# Nanobody variants against an EFTu/EF1A C-terminal domain protein

The site poses a problem of mixed chemistry: its strands and loops set aromatic and aliphatic side chains among hydroxyls, charges and backbone groups. A binder has to cover the nonpolar surface while finding partners for any polar groups it shields from water. The target is a translation elongation factor EFTu/EF1A C-terminal domain-containing protein, possibly a single domain of it.

All structures and outcomes here come from a structure prediction model, and real binding may differ.

Target sequence: MKKIAGVSLYFLTEAEGGQKGLITEDFSTPVVFDVDQDLRFGLWSVVVKLHCKPSELRQAQGELYYLFHDSTEVPHHLLEPGNTFSLKTNRTIAKGRIESIIEK

Starting nanobody: QVQLVESGGALVQPGGSLRLSCAASGFTFSKSPMRWYRQAPGKEREWVAGIDQNGEDKKYEDSVKGRFTISRDDARNTVYLQMNSLKPEDTAVYYCAKVDISGDDVTPDYWGQGTQVTVSS

This is the structural model for those sequences.
């Protein structure tokens, strides 16, 4: 089954290099963990399910799991409380931290 | 309503190639990651490949890596699986599925009867 993590997020402003507009719905994007900046375990997309739309301080809580969680190569071990990460397309759109493991 | 129709399965010799197609309707295809699964007789269904909504992230089950390629054509609402260097172990019914990454809960992981791929000498 998929491993699900509770996360906290900060959505970068356009001035900080983030995307134009406010993300208000669930989305999917590649993730880069700060402990794996060299992508030793590959580049993988995650699904982010927001509990609520971001606050006026651009902060949100939500749940995160790997998009292709059925793959035997997916680095589920990077979903560990305390690990920080960036959500990236061609730019960093959000930064976050793994807060808890929900385990499906 | 969501519909996914697989086609392109055939009988081929080992080492041969096939291209599977999955025509999609009833949802915003360009916003949906897509997957291929397969099920051999007497076995559980297994994930084969996946592609994100932008076509940028493609992932494969280890036994097909380097031989299979997933792709998508958003203008035709179609996802493809190009299968090269086919082996008898690839014999299965192949299914496509969409991934629900929005709050839209209308979809199971796959539809229809799939398309049969048989690899035998």
């Amino acid at each position: 089954m998929k491993k699900i993590a509770g996360v906290s997020l900060y959505f970068l402003t356009e001035a900080e290099g983030g995307q134009k507009g406010l993300i208000t719905e669930d989305f999917s994007t590649p993730v880069v963990f700060d402990v794996d900046q060299d992508l030793r375990f590959g580049l993988w997309s995650v699904v982010v399910k927001l509990h609520c739309k971001p606050s006026e301080l651009r902060q949100a809580q939500g749940e995160l799991y790997y998009l292709f969680h059925d793959s035997t190569e997916v680095p589920h071990h990077l979903l560990e409380p305390g690990n920080t990460f960036s959500l990236k397309t061609n730019r960093t759109i959000a930064k976050g931290r793994i807060e808890s493991i929900i385990e499906k | 309503q969501v519909q996914l129709v697989e086609s392109g399965g055939a009988l081929v010799q080992p080492g041969g190639s096939l291209r599977l197609s999955c025509a999609a309707s009833g949802f915003t295809f360009s916003k949906s990651p897509m997957r291929w699964y397969r099920q051999a007789p007497g076995k559980e269904r297994e994930w084969v490949a996946g592609i994100d909504q932008n076509g940028e992230d493609k992932k494969y089950e280890d036994s097909v890596k380097g031989r299979f390629t997933i792709s998508r054509d958003d203008a035709r609402n179609t996802v493809y699986l190009q299968m090269n260097s086919l082996k008898p172990e690839d014999t299965a019914v192949y299914y496509c599925a969409k991934v629900d990454i929005s709050g839209d809960d209308v979809t199971p992981d796959y539809w229809g009867q799939g398309t049969q791929v048989t690899v035998s000498s």

Numbering runs sequentially along each chain and follows no antibody scheme. Target residues are labelled as such, and all others belong to the nanobody. Each step is made from and compared with the working design, the best variant so far.

## 1. E56L

E56 lies in CDR2 of the starting design, whose placement is too uncertain to assign contacts. With leucine here, predicted affinity rises sharply, and this becomes the working design. L56 rests against target P30 and T89, a patch that probably suits a hydrocarbon better than a carboxylate.

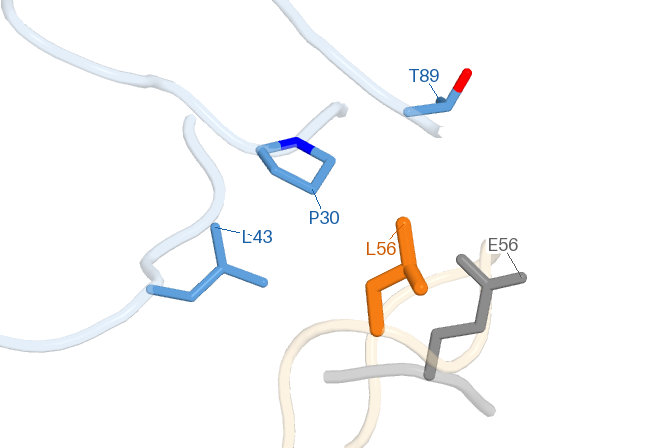
E56L near target P30, L43 and T89, with the old side chain gray, the new one orange and target residues blue. The close-ups each come from a single predicted structure, whose polar contacts are dashed; the discussion ignores those that don't recur across predictions.

## 2. L56Y and D104T

Tyrosine replaces the leucine on target P30 and T89, and threonine replaces CDR3's D104, whose backbone hydrogen-bonds to target K2. The variant is a far poorer predicted binder. Both positions keep their partners, so the contacts neither explain the loss nor single out a mutation.

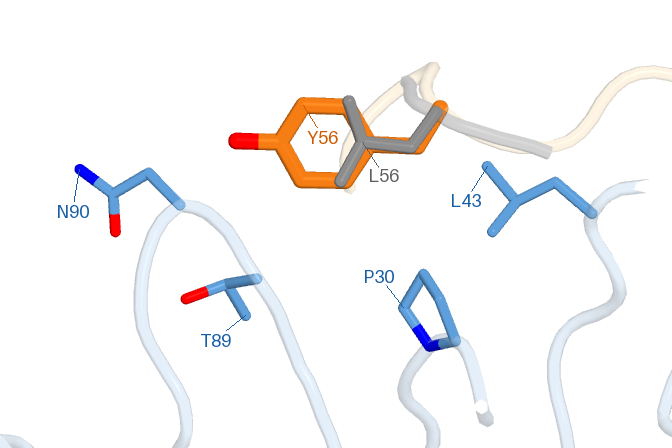
L56Y beside target P30, L43, T89 and N90.

## 3. D52E and D57N

Both CDR2 aspartates hydrogen-bond to target S45, and D57 also lies against target W44 and F68. Lengthening one and neutralizing the other is expected to reduce affinity greatly. The nanobody can no longer be placed reliably. This polar cluster may need exact reach and charge, though the two effects are not separated.

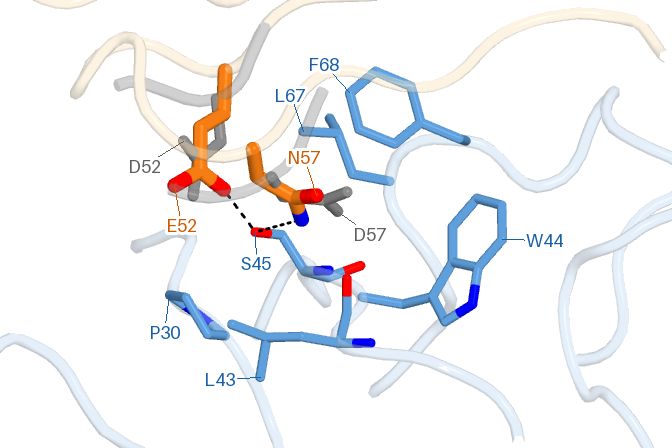
D52E and D57N around target W44, S45 and F68.

## 4. K59T

CDR2's K59 runs along target W44 and F68 and hydrogen-bonds to the backbone of target L43. Predicted affinity falls with threonine. T59 keeps the aromatic contacts but seems too short for the hydrogen bond, and R35 also loses its bond to the backbone of target L67.

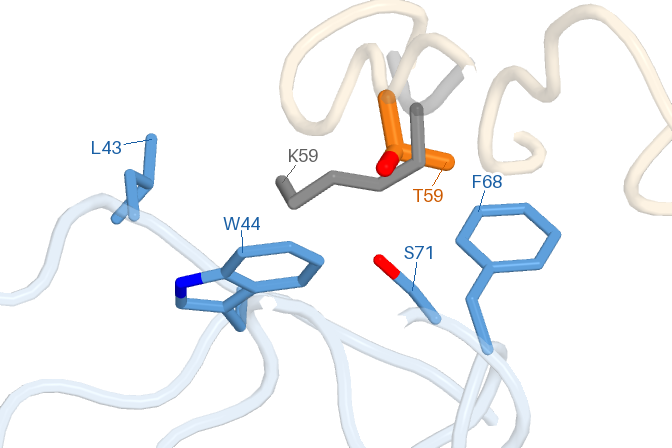
K59T with target L43, W44 and F68.

## 5. S102R

S102 in CDR3 hydrogen-bonds through its backbone to target K49. Arginine leaves predicted affinity about the same, so serine stays. R102 retains that bond and adds a salt bridge to target E25, whose benefit may be offset by the cost of desolvating and ordering a flexible side chain.

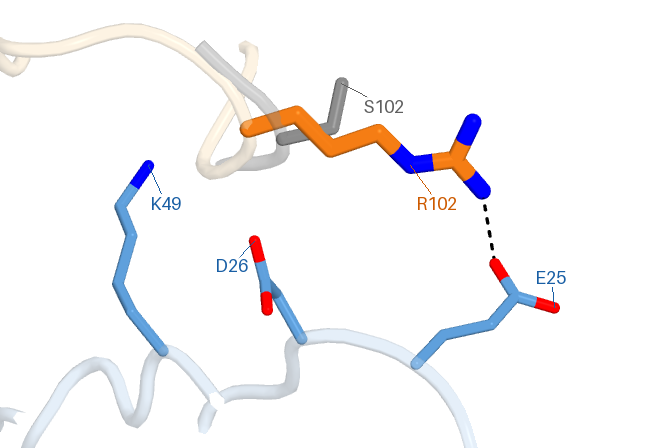
S102R near target E25, D26 and K49.

## 6. D52W

Tryptophan takes the place of D52, a hydrogen-bond partner of target S45. Predicted affinity falls steeply. No dependable pose emerges, but, as with glutamate in step 3, a larger residue may not fit here.

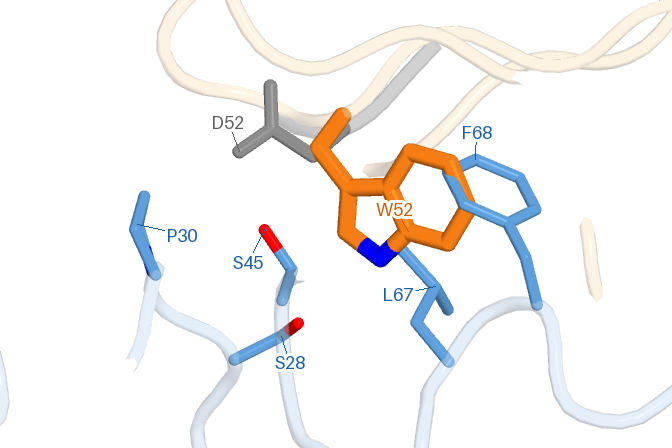
D52W laid onto the working design's pose, near target S45, L67 and F68.

## 7. D57S

D57 bonds to both the side chain and backbone of target S45 while touching target W44 and F68. The serine variant is a poorer predicted binder. S57 trades these contacts for a bond to the backbone of target L43, and D52 settles against target S45. A hydroxyl apparently replaces the carboxylate only in part.

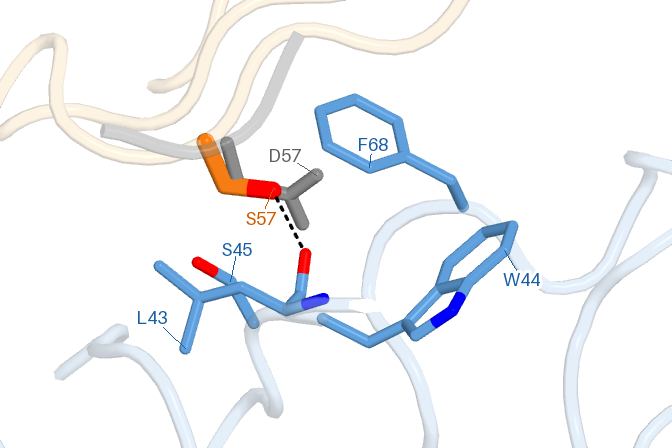
D57S among target L43, W44, S45 and F68.

## 8. I101L and D105L

In CDR3, I101 contacts target F27, S28 and V47 and makes a backbone bond to target K49, while D105 grazes target Y65. Leucine at both positions is expected to reduce affinity.

L105 reaches target K2, I4 and K49, and W47 and V99 gain packing. However, L101 leaves target S28, R35 loses its salt bridge to target D70, and S102 loses its bond to target K49. The added packing probably fails to repay these losses.

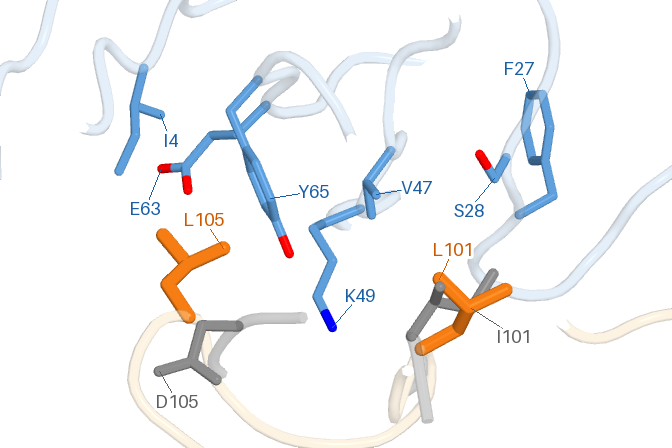
I101L and D105L with target I4, F27, S28, V47 and K49.

## 9. N54Y and G103K

N54 in CDR2 only brushes target S28, T29, P30 and T89, and G103 in CDR3 scarcely meets target K49. The double mutant is a better predicted binder, and both mutations carry forward.

Y54 lies against target T29, P30 and T89, K103 forms a backbone bond to target K49, and framework W47 picks up target S71. An aromatic ring against proline is a plausible source of the gain, but neither mutation is tested alone.

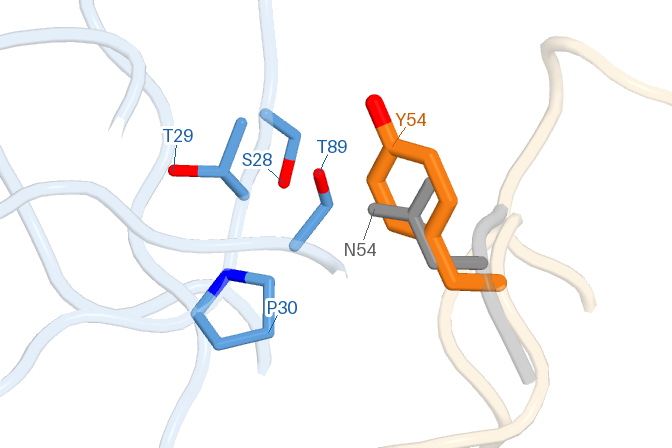
N54Y beside target S28, T29, P30 and T89.

## 10. R35Y

R35 in CDR1 has a salt bridge to target D70 and a hydrogen bond to the backbone of target L67. Predicted affinity rises with tyrosine, which joins the working design. Y35 gives up both links to rest on target F68, and framework D62 meets target T72. Aromatic packing may be worth more here than polar bonds that require stripping water from a charge.

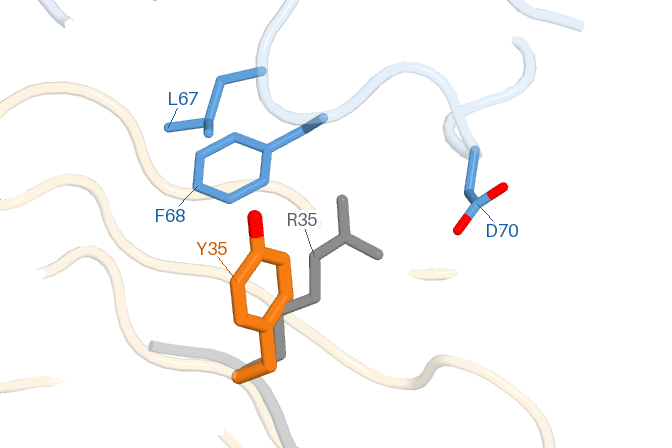
R35Y with target L67, F68 and D70.

## 11. I51R, Y54W and K103V

CDR2's I51 skims target F68, Y54 covers target T29, P30 and T89, and the K103 backbone bonds to target K49. Together, the mutations are expected to reduce affinity substantially.

R51 remains marginal, W54 exchanges target T29 for a bond to the backbone of target S28, and V103 loses the hydrogen bond. Y35 and Y37 gain hydrogen bonds, but V106 leaves target Y65, and D62 shifts from target T72 toward the like charge of target E73. The harm may come from this wider rearrangement.

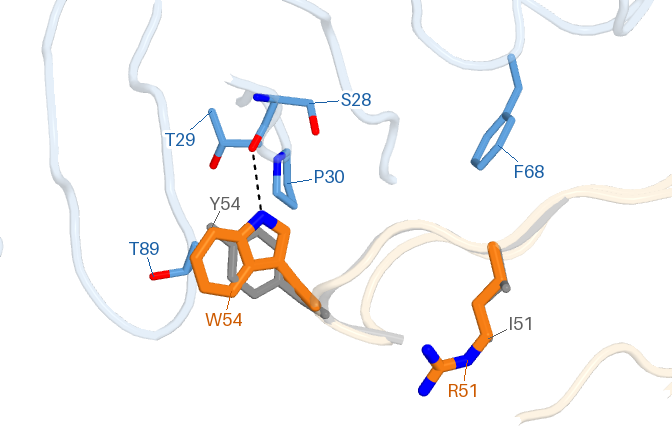
Y54W and I51R near target S28, P30, F68 and T89.

## 12. V99L, K103G and V106M

Within CDR3, V99 has no steady contact, K103 bonds to target K49, and V106 touches target K2, Y65 and H69. This combination is expected to enhance affinity and is kept.

M106 adds packing with target I4 and a backbone bond to target H69. L99 makes only glancing contacts, and L56 slips off target P30. G103 keeps the backbone bond, which therefore needs no lysine. Methionine's reach is a likely contributor, although this step does not isolate it.

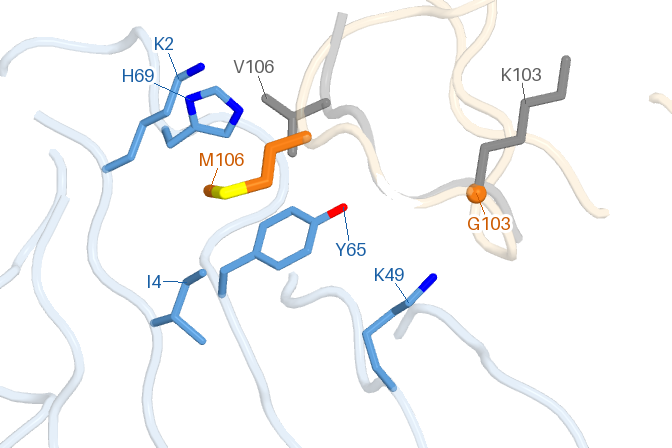
V106M and K103G with target K2, I4, K49, Y65 and H69.

## 13. I101T and M106E

I101 now sits on target D26 and F27, and M106 on target K2, I4, Y65 and H69. Polar replacements at both give a much poorer predicted binder. T101 keeps only its backbone bond to target K49, S102 loses its own, and E106 hardly reaches target H69. Although L56 regains target P30, the lost CDR3 packing probably dominates.

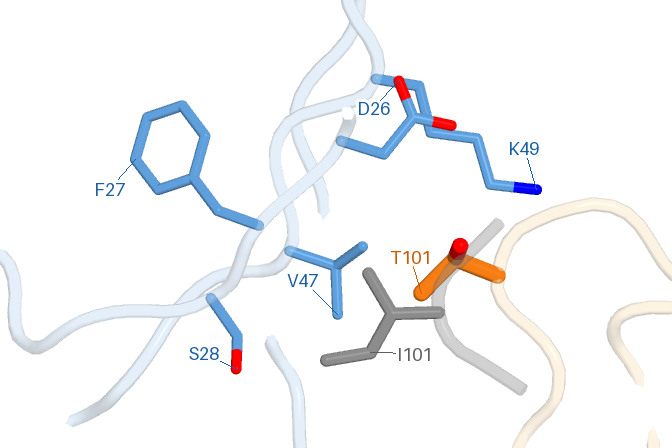
I101T near target D26, F27 and K49.

## 14. D57Y

Tyrosine replaces the aspartate that bonds to target S45 beside target W44 and F68. Predicted affinity falls a long way. The pose becomes uncertain, suggesting that this spot needs a compact polar group despite its aromatic neighbours.

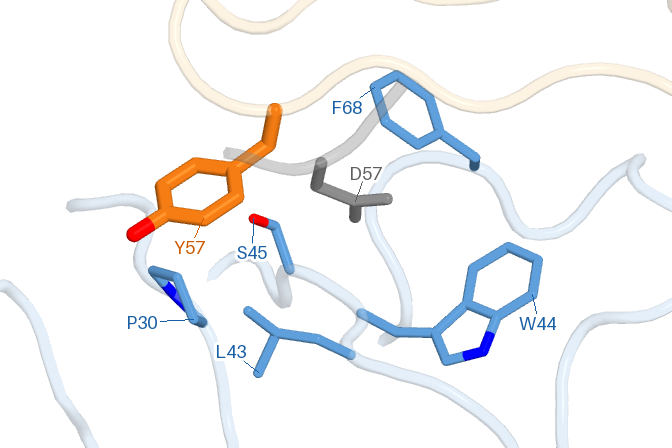
D57Y among target W44, S45 and F68.

## 15. M106L

M106 spans target K2, I4, Y65 and H69. Changing it to leucine is expected to reduce affinity. L106 lacks the contact with target I4 and the backbone bond to target H69, just as valine did. Hydrophobicity alone seems insufficient, and the longer, unbranched chain may fit better.

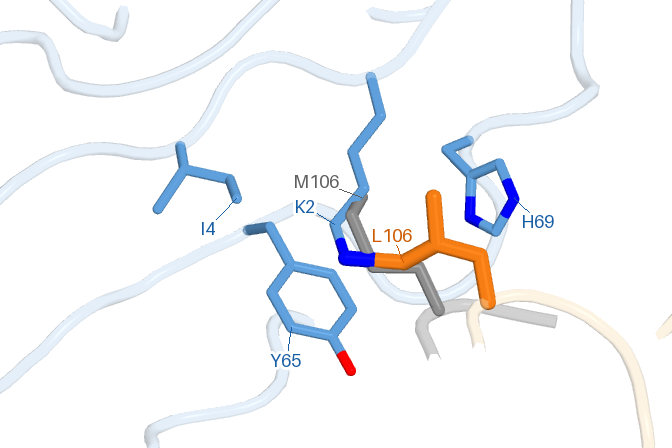
M106L with target K2, I4, Y65 and H69.

## 16. D57E

This mutation adds a methylene to D57, the partner of target S45, and preserves its charge. The result is a far poorer predicted binder. E57 keeps the hydrogen bonds and packing and even adds target L43, so the contacts do not explain the drop. Strain in the longer side chain is one possibility.

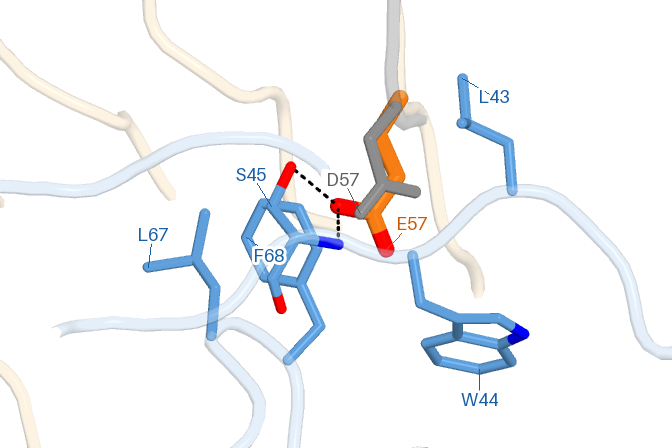
D57E beside target L43, W44, S45 and F68.

## 17. P33F

P33 in CDR1 leans on target L67. With phenylalanine, predicted affinity falls sharply. F33 keeps that contact and adds target S28, but Y54 loses target T29. The ring may crowd CDR2, or the loop may depend on proline's rigidity.

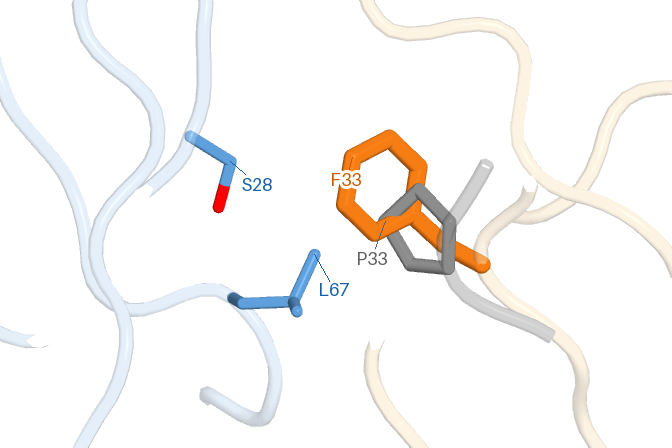
P33F near target S28 and L67.

## What this target wants from a binder

The best variant is the working design from step 12, which differs from the start by R35Y, N54Y, E56L, V99L and V106M. It is a far better predicted binder than the start, with a confidently modelled interface.

Final sequence: QVQLVESGGALVQPGGSLRLSCAASGFTFSKSPMYWYRQAPGKEREWVAGIDQYGLDKKYEDSVKGRFTISRDDARNTVYLQMNSLKPEDTAVYYCAKLDISGDDMTPDYWGQGTQVTVSS

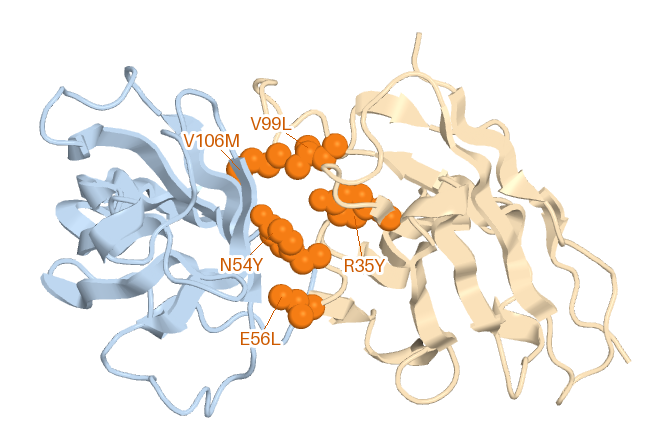
The final complex, with the target pale blue, the nanobody pale orange and side chains that differ from the start as orange spheres.

The predictions favor a compact polar centre, with D52 and D57 hydrogen-bonded to target S45 and the long K59 reaching the backbone of target L43. Around it they favor aromatic and nonpolar side chains: P33 and Y35 on target L67 and F68, Y54 on target P30 and T89 with L56 nearby, I101 on target F27, and M106 extending to target I4. The support for Y54 and I101 comes only from combined mutations.

Residues 101 to 103 hold target K49 through their backbone, and small side chains suffice at 102 and 103. Framework W47, D62 and K65 meet the target loop from D70 to E73.

The predictions disfavor every replacement tried at 52 and 57, even glutamate, as well as threonine at 59, a bulky ring at 33 and polar residues placed together at 101 and 106. Extra contacts alone do not ensure higher predicted affinity, especially when they displace existing hydrogen bonds.